Biochemist: How does a binder cover a surface that mixes oily side chains, exposed backbone and acidic groups? That is the problem posed by this target, a putative tail fiber protein, or possibly one domain of it.

The target sequence: MAFEQWGINSAGNNGSEGESGWYAFPVNFNSACFALFCGLRNTDTNNPTNYDSEVQPRNWTTTKFNVYKQNYGGNPWFGSFIWFAIGR

The starting minibinder, 86 residues long: MSLREVADSLLKEVDGLKSEEEFDEVMEKMGEEISKATPSESAQKAYKALKEIWGLYKQSPHPEKSLKSMAQQMKQIIRAAVLINE

Structural biologist: The structures and outcomes here are all computed rather than measured, with each effect judged by comparing the scores of modelled interfaces. The binder's helices 3 and 4 lie across target strands bearing F37, I82, F84 and I86, and the loop between them approaches target D52. Each round alters the best design so far, which we call the template.

Biochemist: What comes of A46→I/Q73→F/A80→V, spread over those two helices?

Structural biologist: Predicted binding is weaker. The binder shifts its pose, and I46 leaves the patch of target F37, F84 and I86 that alanine occupied. F73 spreads over target F37 through G39 and I82 through F84 but loses glutamine's hydrogen bond to the C38 backbone, while V80 meets target F37 and I86. No single substitution can take the blame.

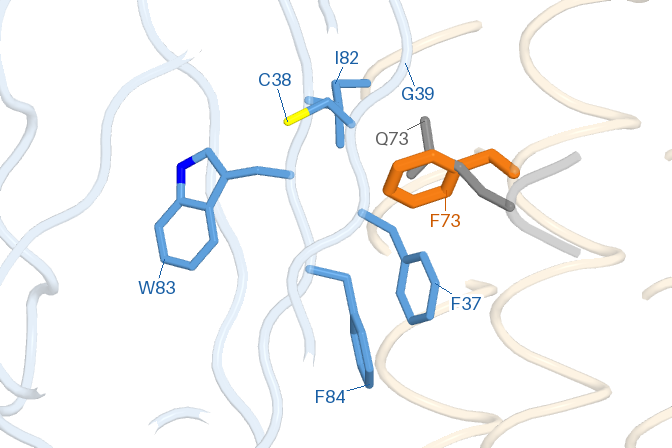
Q73→F near target F37, C38 and F84, with the old binder laid onto the new pose, the old side chain gray, the new one orange and target residues blue. Dashes in these pictures mark polar contacts in a single prediction; the text counts only contacts that most of the models share.

Biochemist: And S60→N, in the connecting loop?

Structural biologist: It comes out ahead in the prediction and becomes the template. Serine rested against target Y51, whereas asparagine hydrogen-bonds to the backbone of target S53. Binder P61 and H62 also gain contacts with target D52, and binder L56 with target G39, so the longer amide may help seat the whole loop.

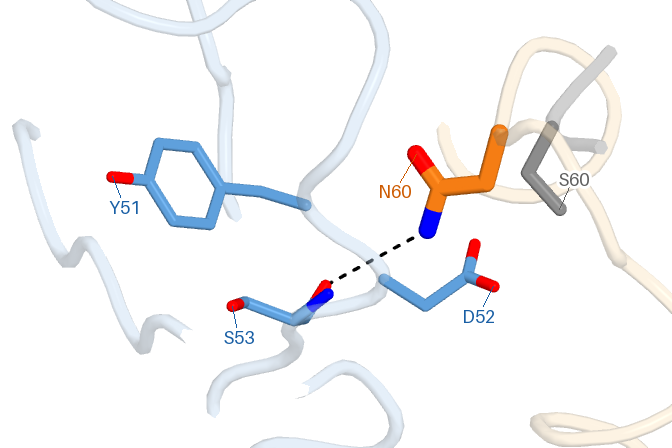
S60→N beside target Y51, D52 and S53.

Biochemist: Y57→F removes a hydroxyl from helix 3. What follows?

Structural biologist: The variant is a far poorer predicted binder. Tyrosine lay against target G39, L40 and E54 and hydrogen-bonded to the L40 and V55 backbone, but phenylalanine holds no lasting contact. In this template, the hydroxyl seems to anchor a ring that otherwise suits its polar surroundings badly.

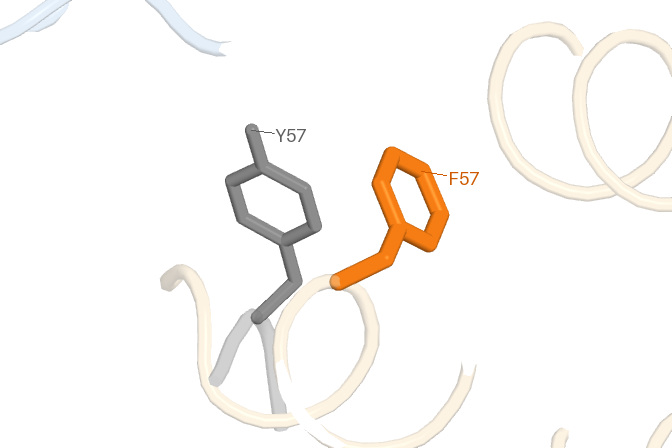
Y57→F, with the old binder laid onto the new pose.

Biochemist: How does Q76→T fare on helix 4?

Structural biologist: It is predicted to be neutral, so the template stands. Glutamine only grazed target F34, A35, F37 and W60. The compact threonine settles against A35 and F37, while binder H62 loses its backbone hydrogen bond to target D52.

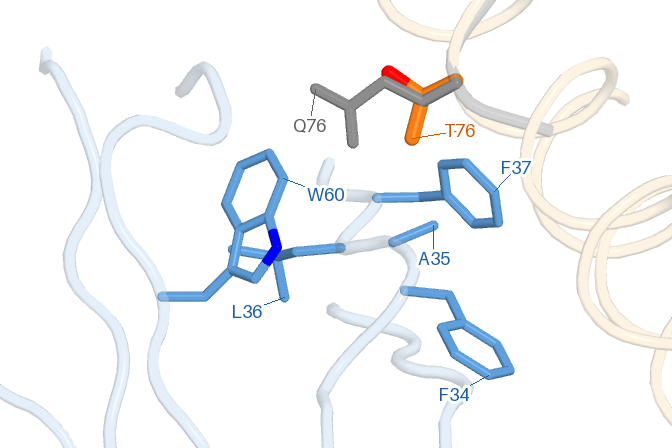
Q76→T among target F34, A35, F37 and W60.

Biochemist: What about Q73→L, a turn earlier?

Structural biologist: The prediction is about level. Leucine keeps glutamine's contacts with target F37 and P57, but cannot hydrogen-bond to the C38 backbone. That bond appears dispensable, or is offset by changes such as a new one between binder N60 and target N42.

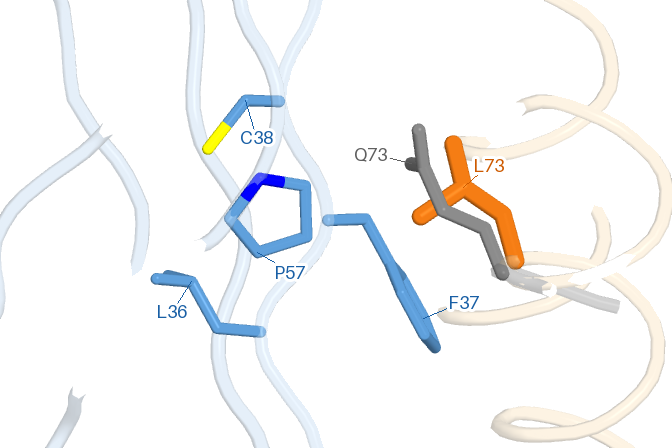
Q73→L with target F37, C38 and P57.

Biochemist: Back in the loop, what does H62→F do?

Structural biologist: It is inferior by the score. Histidine sat against target D52 and hydrogen-bonded to it through both side chain and backbone. Phenylalanine hardly reaches it, and binder N60 loses its bond to target S53. A ring without polar atoms is probably a poor partner for that carboxylate.

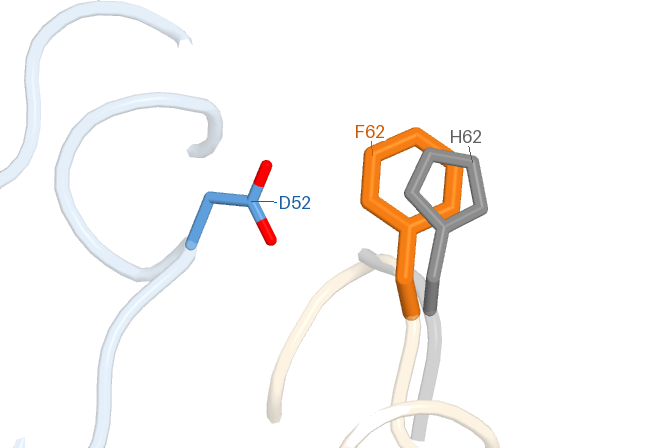
H62→F next to target D52.

Biochemist: And K45→L, which takes a charge off helix 3?

Structural biologist: Predicted binding is essentially unchanged. The salt bridge to target E4 goes, but leucine still touches E4 and F84, as lysine did. The hydrocarbon part of the side chain may matter as much as its charge.

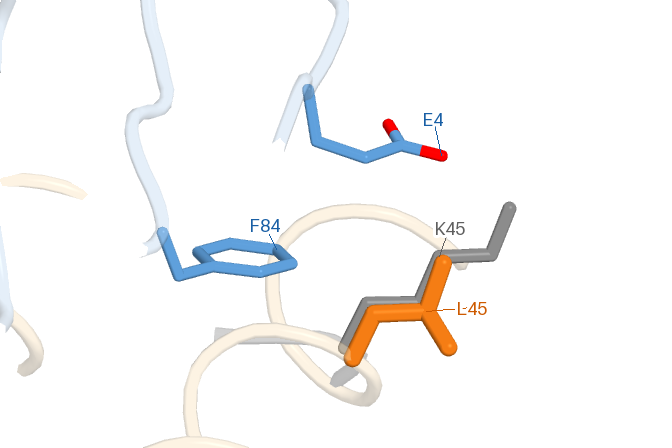
K45→L alongside target E4 and F84.

Biochemist: This round combines K65→I/S69→L/L83→P, all on helix 4. What happens?

Structural biologist: Predicted binding is far weaker, and the binder cannot be placed reliably. In the template, K65 pairs with target D52, S69 hydrogen-bonds to target E54, and L83 touches target F34. Removing polar partners from two acids could hurt, as could proline in a helix, but these causes cannot be separated.

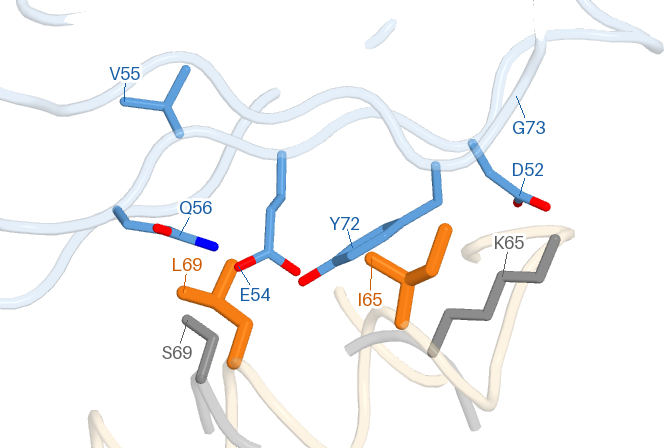
K65→I/S69→L near target D52, E54, Q56 and Y72, with the variant laid onto the earlier design's pose.

Biochemist: What about S69→R alone?

Structural biologist: It falls far behind in the prediction. Arginine replaces serine's hydrogen bond to target E54 with a salt bridge and still touches Q56. However, binder N60 and H62 lose contacts with target S53 and D52. I infer that the position has little room, so even a complementary charge can unsettle the loop.

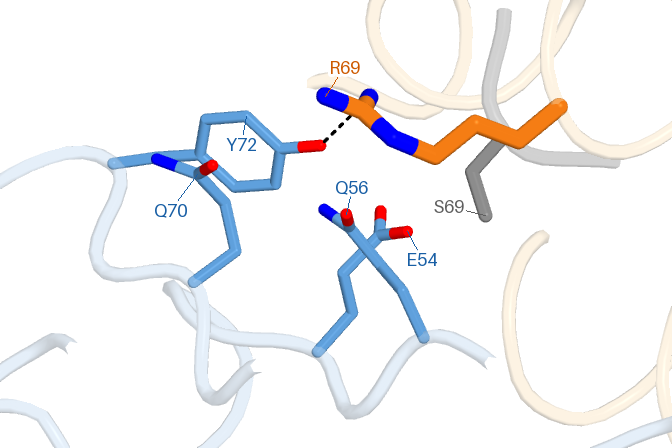
S69→R with target E54, Q56, Q70 and Y72.

Biochemist: How does A46→K/L56→M/S66→G turn out, across both helices?

Structural biologist: It is predicted to be strongly deleterious, with no trustworthy pose to inspect. A46 had faced target F37 and F84, L56 had met target G39 and I82, and S66 had hydrogen-bonded to target E54. A charge among aromatic rings and a helix-loosening glycine are both plausible, unproven culprits.

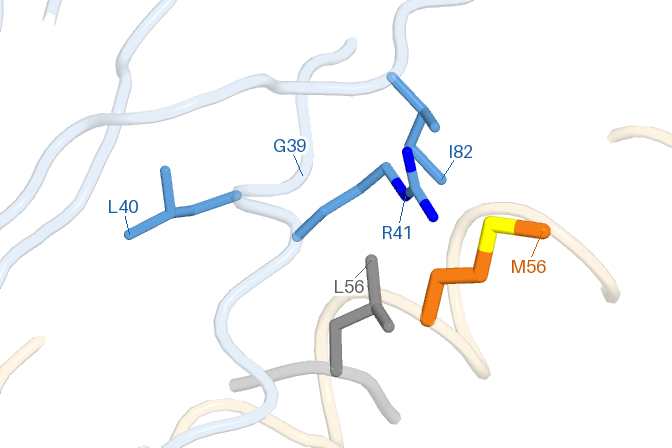
L56→M near target G39, L40, R41 and I82.

Biochemist: And K45→R/H62→K/N85→E?

Structural biologist: That is a poorer predicted binder. R45 keeps the salt bridge to target E4, and binder position 85 has no stable contact either way. K62 only brushes target D52, where histidine was hydrogen-bonded, and binder Y57 and N60 each lose a bond to the target backbone. The echo of H62→F points toward position 62 without isolating it.

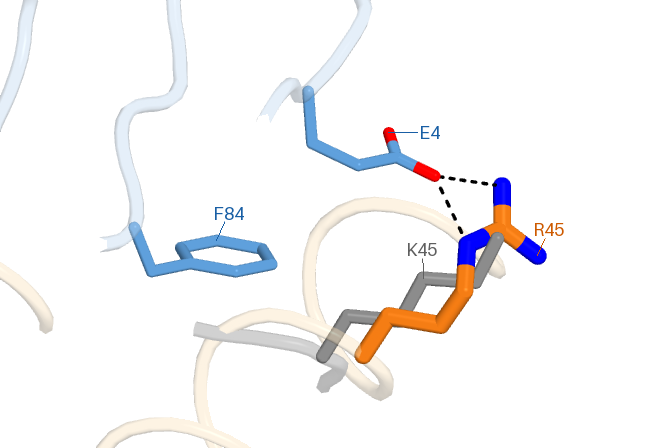
K45→R beside target E4 and F84.

Biochemist: What is the result of V26→M/S66→M/Q76→T?

Structural biologist: Predicted binding is stronger, and all three enter the template. M66 trades serine's hydrogen bond to target E54 for broad contact with D52, S53, E54 and Y72. T76 again meets target A35 and F37, while M26, on helix 2, has no persistent target contact, like the valine before it. Binder Y57 also lets go of target L40 and hydrogen-bonds to E54. Since Q76→T alone was neutral, M66 is a tempting explanation, but the credit belongs to the set.

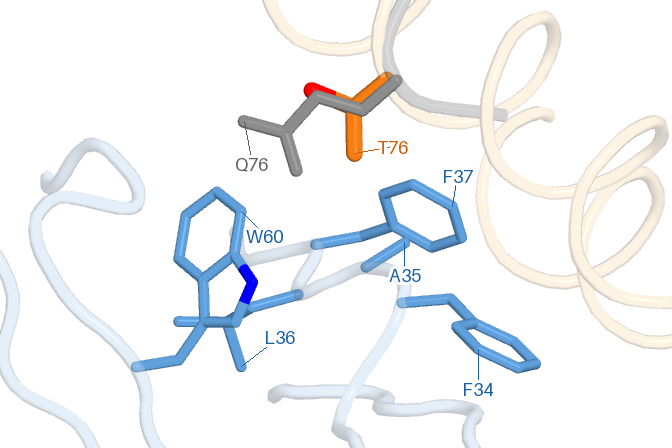
Q76→T amid target F34, A35, F37 and W60.

Biochemist: What does K45→R do by itself on this template?

Structural biologist: It makes no appreciable difference to the score, so lysine stays. Both side chains lie against target E4 and form a salt bridge with it, as expected of two long, flexible cations.

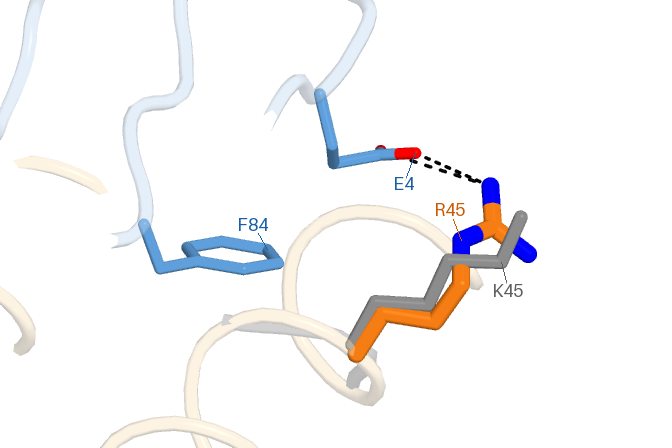
K45→R with target E4 and F84.

Biochemist: And A43→I, nearby on helix 3?

Structural biologist: It is superior by the score and is carried forward. Isoleucine, like alanine, only skims target I86. Binder K45 regains target F84, while binder L50 and I84 lose touch with target F37 and I86 respectively. These contacts do not explain the gain.

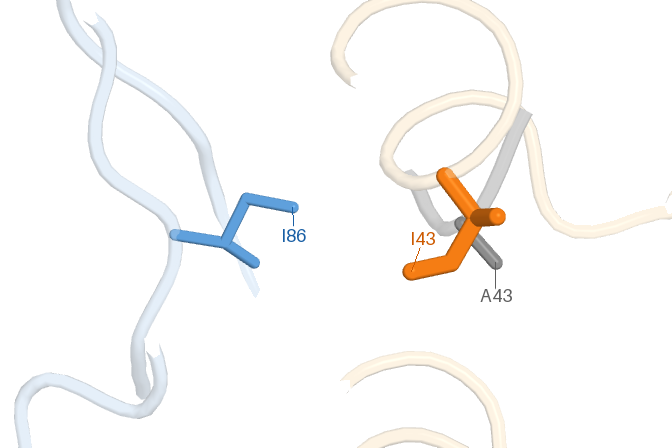
A43→I near target I86.

Biochemist: Y57→A removes the whole ring. How does that compare?

Structural biologist: It comes out about even in the prediction, and tyrosine is retained. Alanine gives up tyrosine's contact and hydrogen bond with target E54, while binder K65 gains a backbone hydrogen bond to target Y72. Y57→F was very costly on an earlier template, so either tyrosine matters less now that its contacts have shifted, or an unanchored ring is worse than none.

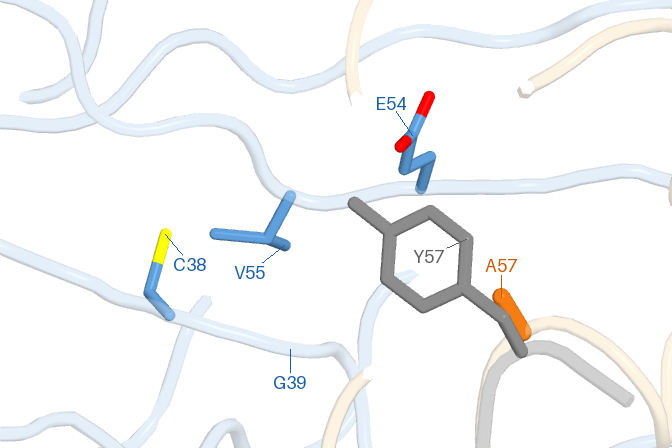
Y57→A with target C38, G39, E54 and V55.

Biochemist: What about I77→F on helix 4?

Structural biologist: This substitution is predicted to be beneficial and joins the template. Both residues contact target F37, but phenylalanine offers a broad aromatic face that may fit that ring better. Binder L50 also recovers its contact with F37, although binder A46 loses target I86.

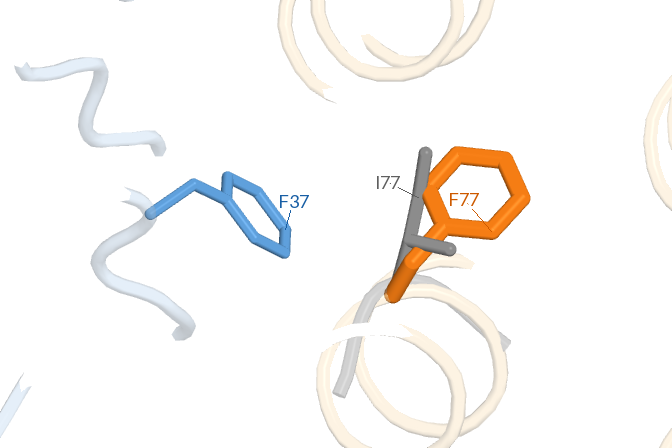
I77→F beside target F37.

Biochemist: How does A49→V fare on helix 3?

Structural biologist: Predicted binding holds steady, and the template keeps alanine. Either residue leans on target F84, so there seems to be room for a branched side chain but no reward for it.

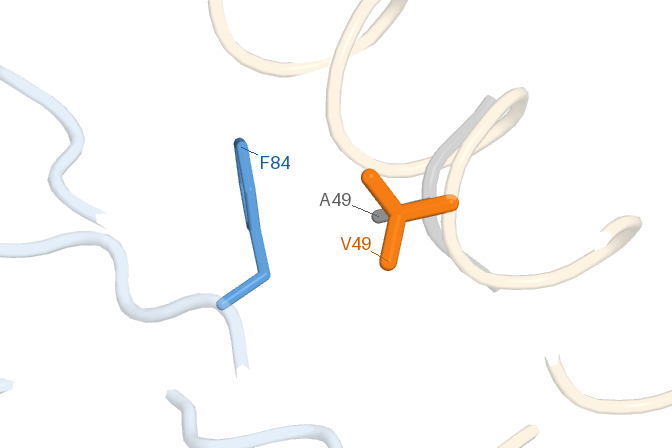
A49→V next to target F84.

Biochemist: And K65→M, near the start of helix 4?

Structural biologist: The two are comparable by the score, so lysine remains. Methionine loses the salt bridge to target D52 but preserves the contact with Y72. As at binder position 45, a nonpolar chain can apparently stand in for lysine.

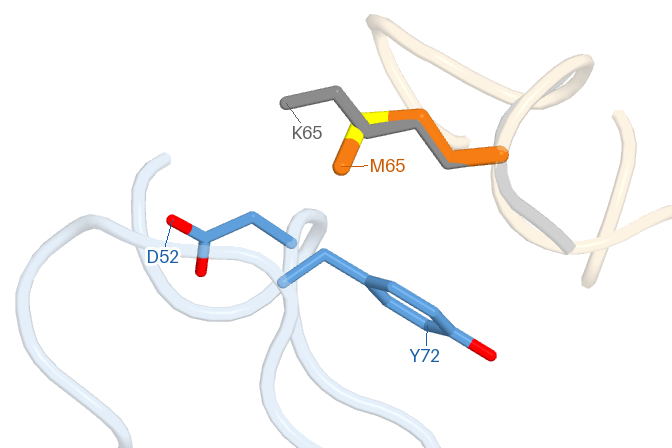
K65→M with target D52 and Y72.

Biochemist: What does I84→D do at the other end of that helix?

Structural biologist: Its predicted effect is neutral, and it is not adopted. Aspartate loses isoleucine's contacts with target A2 and I86, but keeps F34 and the backbone hydrogen bond to target R88, which needs no particular side chain. Binder I43 now meets target I86, perhaps compensating.

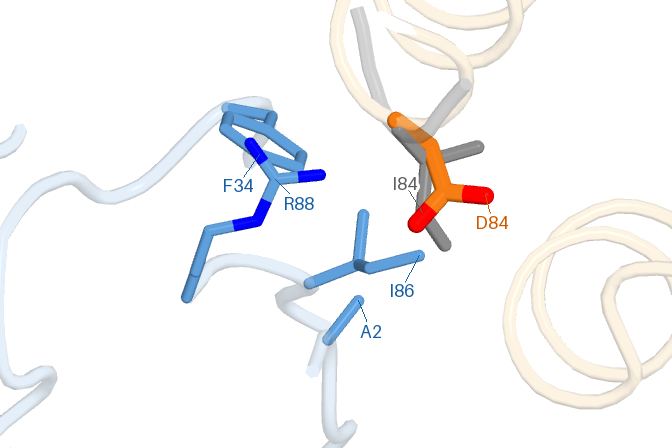
I84→D among target A2, F34, I86 and R88.

Biochemist: Which design is best overall?

Structural biologist: The template carrying V26→M/A43→I/S60→N/S66→M/Q76→T/I77→F. It is a far better predicted binder than the starting design, and its interface is modelled with confidence.

Its sequence: MSLREVADSLLKEVDGLKSEEEFDEMMEKMGEEISKATPSESIQKAYKALKEIWGLYKQNPHPEKMLKSMAQQMKTFIRAAVLINE

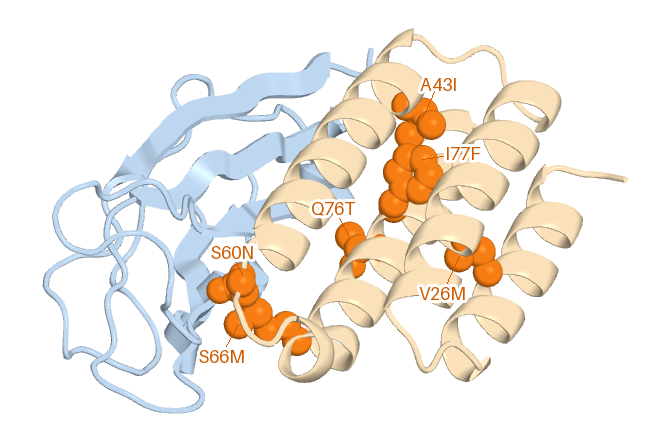
The whole final complex, with the target pale blue, the binder pale orange and side chains that differ from the start as orange spheres.

Biochemist: So what does this target want from a binder?

Structural biologist: The predictions favor nonpolar cover over the target's strands. Binder A46 and A49 sit on target F84, binder I53 and L56 cover target G39 and I82, and binder L50, I53, Q73, T76 and an aromatic F77 surround target F37. Isoleucine is also favored at binder position 43, for unclear reasons.

Around target D52 and E54, they favor well-fitted polar groups: asparagine at binder position 60, histidine at 62 and a small serine at 69. Methionine at 66 adds broad contact there, though its benefit is seen only in combination. The binder's charges at 45 and 65 appear individually optional, and positions 49, 73 and 84 each tolerate some change.

The predictions argue against arginine at 69, phenylalanine at 62, and phenylalanine at 57, at least where tyrosine bonds to the target backbone. Bulk or charge at 46 and proline or glycine in helix 4 are also suspect, although that evidence comes only from combined substitutions.